The starting design is an antibody Fv against a bacterial HicB family antitoxin.

Target: MADASHYTYRVTWSEDDGEFVGAVAEFPSLSWLAETQAEALDGVIGVVREVLEDMALTGEQPPVPIADRPYSGKFMVRTSPQVHRTLAIEAEEQGVSLNMLVNQKITAPTAPRSAAAGAA

Starting design: VH: QVQLVQSGAEVKKPGSSVKVSCRASGGIPRLGRVSWVRQAPGQGLEWMGGIYRYRSYIHYAQKFQGRVTITADASTSTAYMELSSLRSEDTAVYYCARLTYHFDQDDGYIFRFLDYWGQGTLVTVSS VL: AIRMTQSPSSVSASVGDRVTITCRASQSKNYTYAWYQQKPGKAPKLLIYSPSTLPSGVPSRFSGSGSGTDFTLTISSLQPEDFATYYCQQEKNYRSTFGPGTKVDIK

A model of the two together, with the target as the first chain:
């Protein structure tokens, strides 16, 4: 059973509700409103525990807490066929793999090219 | 089959209190979470409050705060709603309904809804 | 505080007609939605949740759609048993708000 204390909780003020909102990243639709930050946090943790108990009874698998996930560095990117083709051509012309080209682009600083409109 | 059975209709005088019971029977494995919803004659549905398994997790609609008390007895699978300081405008049918959820494994969303409703309890407040 | 509206407030339609009911909420983020059908003298019944899922036993002529603050219930071919009042519901943080209801009369 996942440990409820390992999930990522946040308490914020809601002007619309006039109360504090306890929220949890791994369960985006769960929250708990209360008059104080402490009550909001305790309430949302309690709701998560109740959900975890129900999941255990039904055999449902809860989300793994973000804090407990291994990050391998591997993930899938889904993009348009046009972008995919452009990247494949560029990778071939540069003599690198598609993965290497993508890594170069996502790790590069977001430096403007000299033609950028930022000439103020 | 799966049923929420409520206590019978009541006639009350202004200023008094009423306590309505709601018991799970049939195929419901447990009551869990209960919401209370009322409906005045010719009017729409109005949520009053709800209770959850850890008895410290109770919400009341602001309109009823201070007049409504919601409790539950897990050993008998029964929830209760008590409304005090009754007025004529509290004349309504009072429903209990089970709050349940569906967990979407793909995106982690929990969708909540009222899947089973009691038959309703008419409370009439008149002098 | 969440405010909800429904339109139309009532409709008279013939068997076989397509009926569309619209619900608008004042807030949209992290809310769950449901539709309930209530026949005269009966408790409400769950019809649709979030925003297009039909529970087992609900006829396929009912469908739901929408996102954000606006969502709809559609009855593709109205049947005599569809005479009822329809309520939308928005739920956040175990607190619920119902729309004012739409009465469907079959002529």
């Amino acid at each position: 059973m996942a440990d409820a204390s390992h999930y990522t909780y946040r308490v914020t003020w809601s002007e619309d509700d006039g109360e504090f909102v306890g929220a949890v990243a791994e369960f985006p639709s769960l929250s708990w409103l209360a008059e104080t930050q402490a009550e909001a946090l305790d309430g949302v943790i309690g709701v998560v525990r109740e959900v975890l108990e129900d999941m255990a009874l039904t055999g449902e698998q809860p989300p793994v807490p973000i804090a407990d996930r291994p990050y391998s560095g591997k993930f899938m990117v889904r993009t348009s066929p046009q972008v995919h083709r452009t990247l494949a051509i560029e990778a071939e012309e540069q003599g690198v793999s598609l993965n290497m080209l993508v890594n170069q682009k996502i790790t590069a600083p977001t430096a403007p090219r000299s033609a950028a409109a930022g000439a103020a | 089959q799966v049923q929420l059975v409520q206590s019978g209709a009541e006639v009350k005088k202004p200023g008094s209190s009423v306590k309505v019971s709601c018991r799970a029977s049939g195929g419901i494995p447990r009551l869990g979470r209960v919401s209370w919803v009322r409906q005045a004659p010719g009017q729409g549905l109005e949520w009053m409050g709800g209770i959850y398994r850890y008895r410290s997790y109770i919400h009341y609609a602001q309109k009823f705060q201070g007049r409504v008390t919601i409790t539950a007895d897990a050993s008998t699978s029964t929830a209760y709603m008590e409304l005090s300081s009754l007025r004529s405008e509290d004349t309504a049918v009072y429903y209990c309904a089970r709050l349940t959820y569906h967990f979407d494994q793909d995106d982690g969303y929990i969708f909540r809804f009222l899947d089973y409703w009691g038959q309703g309890t008419l409370v009439t407040v008149s002098s | 505080a969440i405010r909800m509206t429904q339109s139309p407030s009532s409709v008279s339609a013939s068997v076989g007609d397509r009926v569309t009911i619209t619900c608008r909420a004042s807030q949209s983020k992290n809310y769950t939605y449901a539709w309930y059908q209530q026949k005269p003298g009966k408790a409400p019944k769950l019809l649709i949740y979030s925003p297009s899922t039909l529970p087992s036993g609900v006829p396929s002529r009912f469908s739901g759609s929408g996102s954000g603050t606006d969502f709809t219930l559609t009855i593709s071919s109205l049947q005599p048993e569809d005479f009822a009042t329809y309520y939308c519901q928005q739920e956040k943080n175990y607190r619920s708000t119902f729309g004012p209801g739409t009465k469907v009369d079959i002529k």

The heavy chain sits along an acidic target helix, spanning roughly D42 to L57, and reaches a neighboring loop at target F27 to S31. Both chains meet target W32. Numbering runs sequentially along each chain, with no antibody scheme applied. All structures and binding changes here are computed, and none has been checked by measurement.

## Candidate 1: heavy-chain 110

The edit is heavy-chain I110→V. The isoleucine rests against target F27, L30 and V51, and its backbone hydrogen-bonds to target S29.

All told, the variant is predicted to bind about as well as the start, which remains the template. Valine loses target V51 but keeps the rest, so one methyl group seems dispensable.

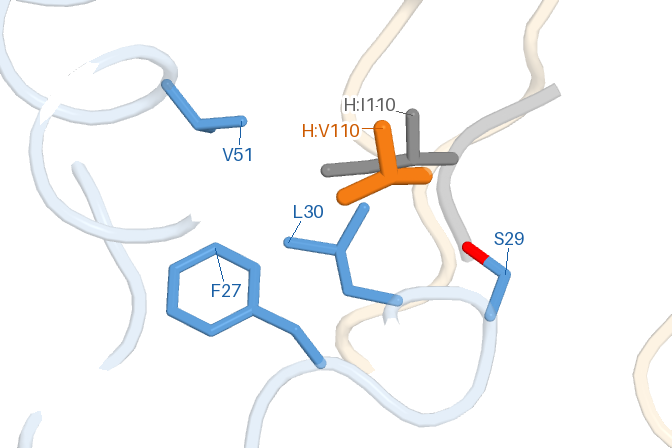
Heavy-chain I110→V near target F27, S29, L30 and V51, with the old side chain gray, the new one orange and the target blue. Throughout, dashed lines are the polar contacts of just the one model drawn; the text follows the consensus of the predictions, so the two can differ.

## Candidate 2: heavy-chain 103

Heavy-chain F103→A removes a ring that lies against target F27, M55 and P63.

The edit is a predicted loss for binding. No reliable pose emerges, though alanine probably leaves that greasy patch uncovered.

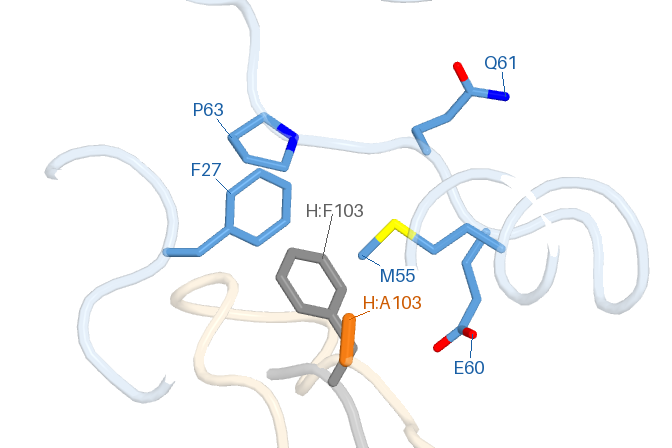
Heavy-chain F103→A beside target F27, M55 and P63.

## Candidate 3: heavy-chain 52, 58 and 103

Heavy-chain Y52→F, I58→H and F103→G come together. Y52 touches target W32, I58 only grazes it, and F103 covers target F27, M55 and P63.

The computed call: better, and this becomes the template. F52 now contacts target G46, V47 and E50 as well as W32, while H58 stays peripheral. G103 gives up the ring's contacts and makes a backbone hydrogen bond to target E60. Glycine may let the loop settle in a way alanine cannot, but this candidate alone cannot divide the credit.

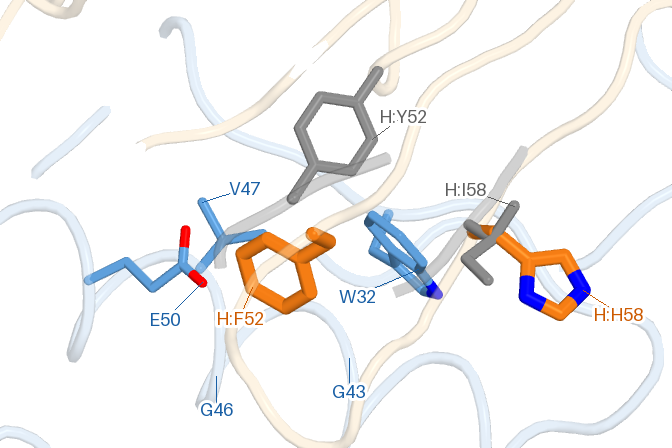
Heavy-chain Y52→F and I58→H with target W32, G46, V47 and E50.

## Candidate 4: heavy-chain 54 and 110, light-chain 94

The edits are heavy-chain Y54→T and I110→Y, plus light-chain Y94→I. Y54 hydrogen-bonds to target D42 and R49, I110 sits against target F27, L30 and V51, and Y94 lies on target W32 and V47.

Overall, the variant is predicted to bind far more weakly, and its pose is uncertain. Losing two aromatic contacts could hurt, as could crowding the isoleucine's site.

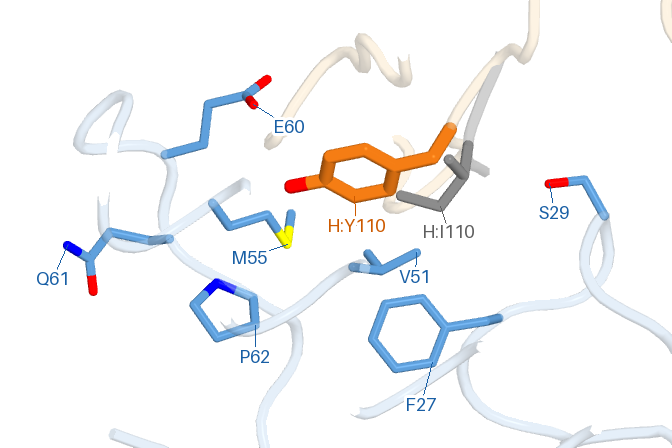
Heavy-chain I110→Y, laid onto the template's pose, near target F27, S29, V51 and M55.

## Candidate 5: heavy-chain 110 and 112, light-chain 32

Heavy-chain I110→E and R112→K join light-chain T32→D. I110 occupies its hydrophobic site, R112 hydrogen-bonds to the backbone of target S29, and T32 has no lasting contact.

The set is a large predicted loss for binding, with no dependable pose. A carboxylate among target F27, L30 and V51 is a plausible culprit, though it is not tested alone.

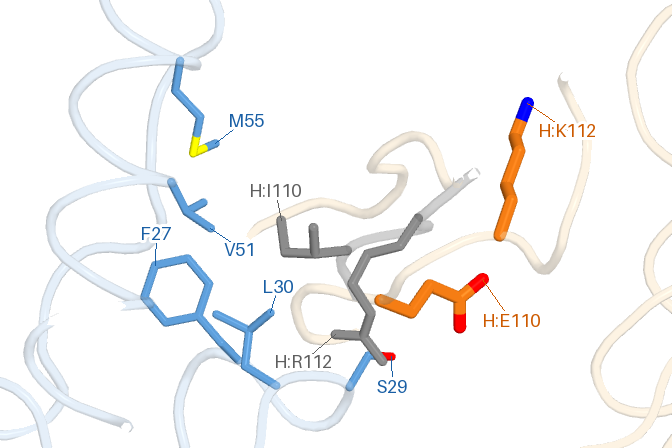
Heavy-chain I110→E and R112→K near target F27, S29, L30 and V51.

## Candidate 6: heavy-chain 52

Heavy-chain F52→Y restores the original hydroxyl to a ring touching target W32, G46, V47 and E50.

The modelled call: worse. The complex cannot be placed with confidence, but this lone reversal suggests that phenylalanine contributes to candidate 3's gain.

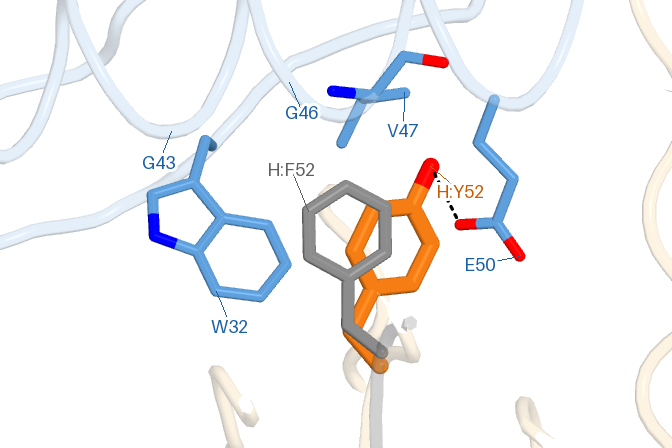
Heavy-chain F52→Y beside target W32, G46, V47 and E50.

## Candidate 7: heavy-chain 57

Heavy-chain Y57→R replaces a tyrosine that leans on target W32, D42 and G43 and hydrogen-bonds to D42.

The variant is expected to bind the target more weakly, and no clear pose results. Arginine might seem a natural partner for aspartate, but its charge apparently cannot make up for the ring's fit.

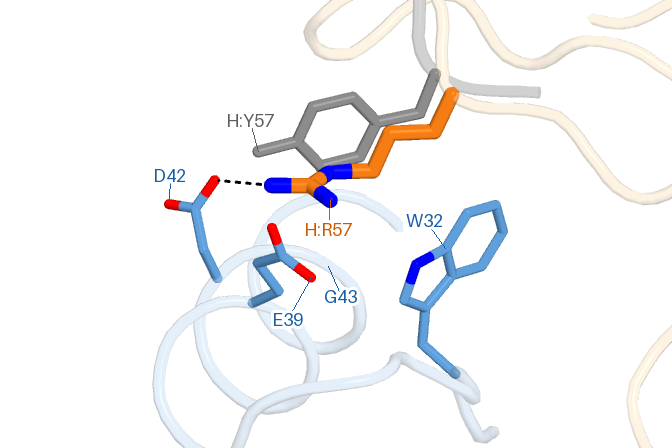
Heavy-chain Y57→R near target W32, E39, D42 and G43.

## Candidate 8: heavy-chain 54 and 103, light-chain 92

Here heavy-chain Y54→N and G103→D accompany light-chain K92→D. Y54 lies on target D42 and G46, G103 bonds to target E60, and K92 just brushes target D17.

Together they are a large computed loss for binding. Without a trustworthy pose the cause is open, but both new aspartates could be repelled by nearby target acids, and another ring is gone.

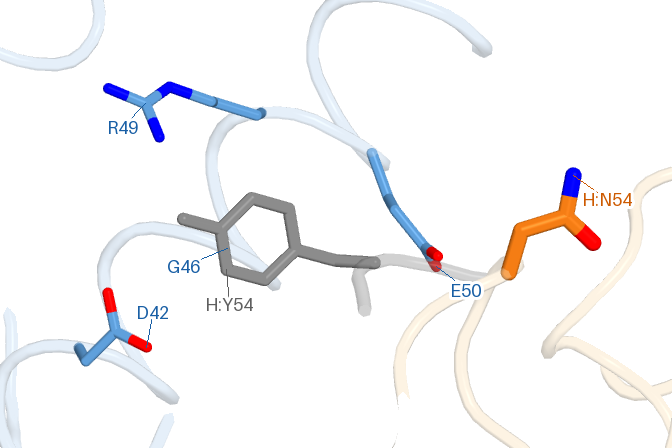
Heavy-chain Y54→N, laid onto the template's pose, with target D42, G46, R49 and E50.

## Candidate 9: heavy-chain 54 and 112, light-chain 95

This candidate combines heavy-chain Y54→K and R112→N with light-chain R95→L. Y54 bonds to target D42 and R49, R112 bonds to target S29, and R95 touches target L33 and forms a salt bridge with target E19.

The predicted call: far worse, with the pose unresolved. Three polar contact residues change at once, so none can be singled out.

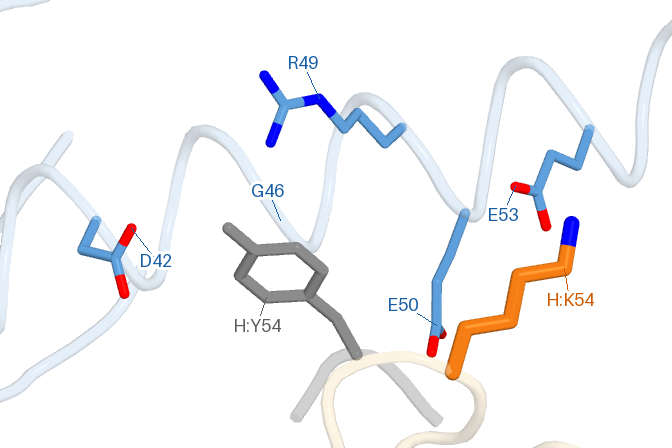
Heavy-chain Y54→K, laid onto the template's pose, near target D42, R49, E50 and E53.

## Candidate 10: heavy-chain 101

Heavy-chain Y101→F takes the hydroxyl off a ring resting on target E50 and V51.

All told, the variant is predicted to bind far more strongly, and it becomes the template. The ring now meets target V47 and V51, a nonpolar surface that probably suits it better without a hydroxyl to bury. Elsewhere, heavy-chain P29 reaches target L57, while light-chain R95 loses its contacts.

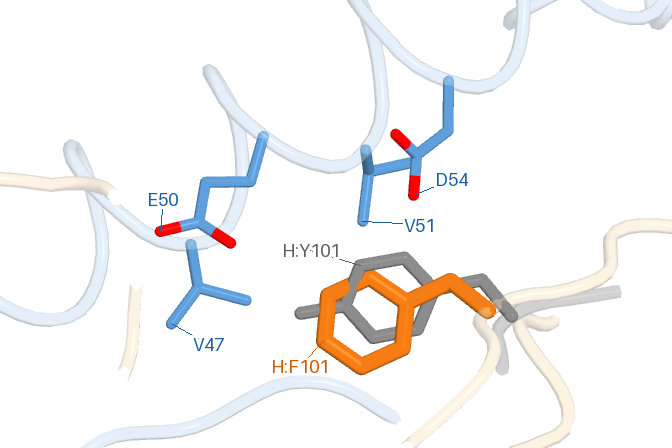
Heavy-chain Y101→F with target V47, E50, V51 and D54.

## Candidate 11: heavy-chain 52

Heavy-chain F52→Y is tried on the new template, where the ring touches target W32, V47 and E50.

The edit is a large predicted loss for binding. Tyrosine keeps the same partners, and a few light-chain contacts shift, which does little to explain the drop. Its hydroxyl may pay to shed water without gaining a hydrogen bond.

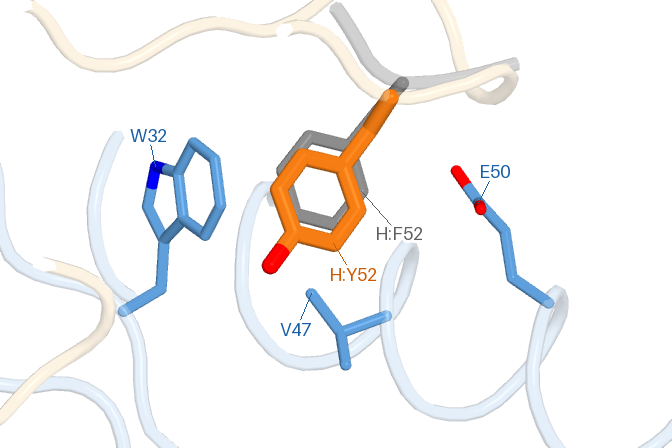
Heavy-chain F52→Y beside target W32, V47 and E50.

## Candidate 12: heavy-chain 54 and 109, light-chain 94

Heavy-chain Y54→T and Y109→K come with light-chain Y94→W. Y54 stretches across target D42, G46, R49 and E50, and Y109 touches target S29. Y94 lies on target W32 and V47 and bonds to the backbone of target S31.

The computed call: far worse. W94 keeps those contacts and adds target L30, but T54 loses steady contact and K109 hardly reaches the target. The missing heavy-chain rings are the likelier cause.

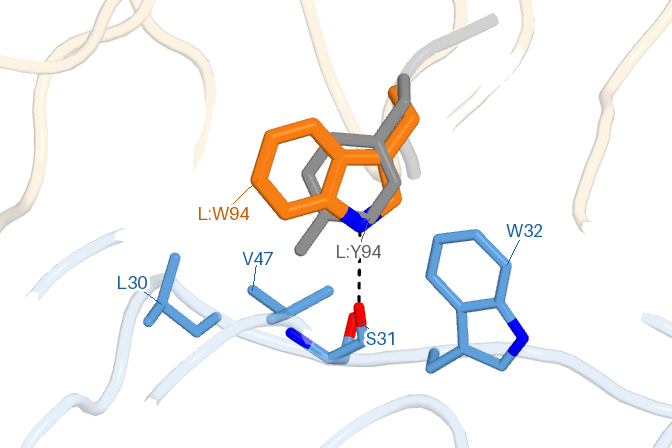
Light-chain Y94→W with target L30, S31, W32 and V47.

## Candidate 13: heavy-chain 33 and 100, light-chain 94

The edits are heavy-chain R33→K and T100→F, plus light-chain Y94→F. R33 forms salt bridges with target E50 and D54, T100 makes no consistent contact, and Y94 has its bond to target S31.

The variant is predicted to bind far more weakly. K33 keeps both bridges and F100 reaches target D54 and T58, but F94 loses the hydrogen bond. Heavy-chain F52 and R53 also lose contacts with target E50. Either loss may matter.

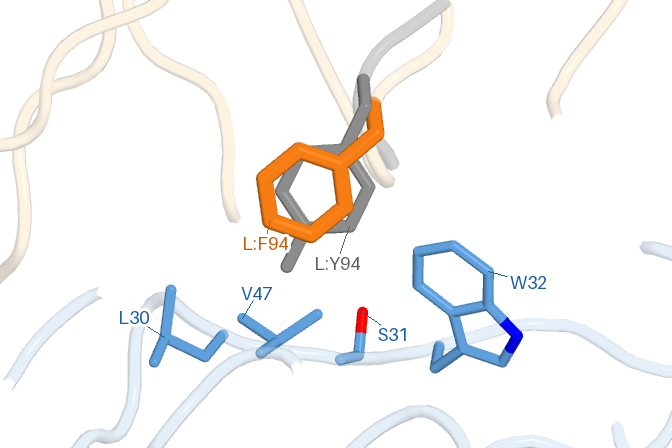
Light-chain Y94→F with target L30, S31, W32 and V47.

## Candidate 14: heavy-chain 53

Heavy-chain R53→N replaces an arginine that contacts target E50 and forms salt bridges with target E53 and D54.

The edit is predicted to be roughly binding-neutral, so the template stays. N53 keeps only a backbone hydrogen bond to target E50. Heavy-chain R98 and F101 pick up target D54, which may compensate.

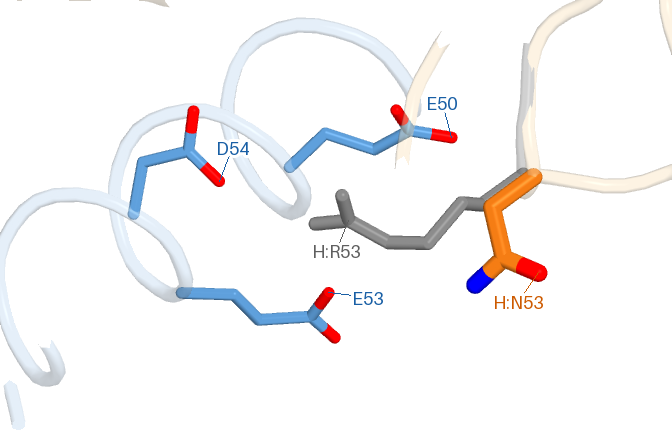
Heavy-chain R53→N near target E50, E53 and D54.

## What this target wants

The best design is candidate 10, carrying heavy-chain Y52→F, I58→H, F103→G and Y101→F. It is predicted to bind far better than the start, with moderate confidence in the modelled interface.

Final design: VH: QVQLVQSGAEVKKPGSSVKVSCRASGGIPRLGRVSWVRQAPGQGLEWMGGIFRYRSYHHYAQKFQGRVTITADASTSTAYMELSSLRSEDTAVYYCARLTFHGDQDDGYIFRFLDYWGQGTLVTVSS VL: AIRMTQSPSSVSASVGDRVTITCRASQSKNYTYAWYQQKPGKAPKLLIYSPSTLPSGVPSRFSGSGSGTDFTLTISSLQPEDFATYYCQQEKNYRSTFGPGTKVDIK

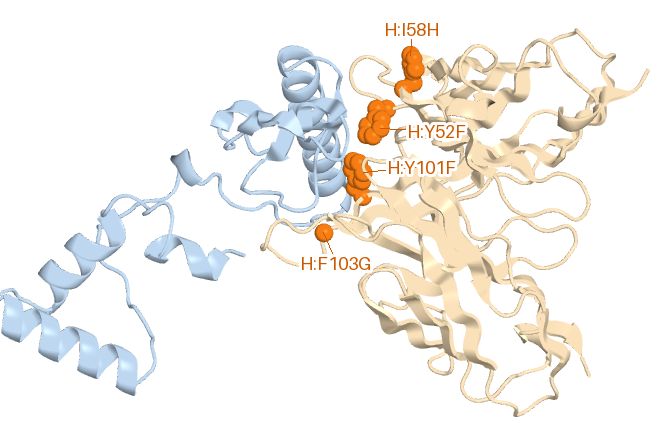
The final complex, with the target pale blue, the binder pale orange and the side chains that differ from the start as orange spheres.

The predictions favor phenylalanine over tyrosine at heavy-chain 52 and 101, against target W32, V47 and V51. They favor a branched hydrophobic residue, isoleucine or valine, at heavy-chain 110. Glycine at heavy-chain 103 belongs to the best design, but is never tested alone.

Tyrosine looks worth keeping where it both packs and hydrogen-bonds: heavy-chain 54 and 57 by target D42, and light-chain 94 by target S31. The evidence is direct only for 57, since the other two always change alongside further edits.

Positive charge complements the acidic helix, as with heavy-chain R33, yet the salt bridges of heavy-chain R53 appear replaceable. The predictions discourage trading a well-seated ring for a charge and, more tentatively, adding acids near the target's own acids or its hydrophobic patch.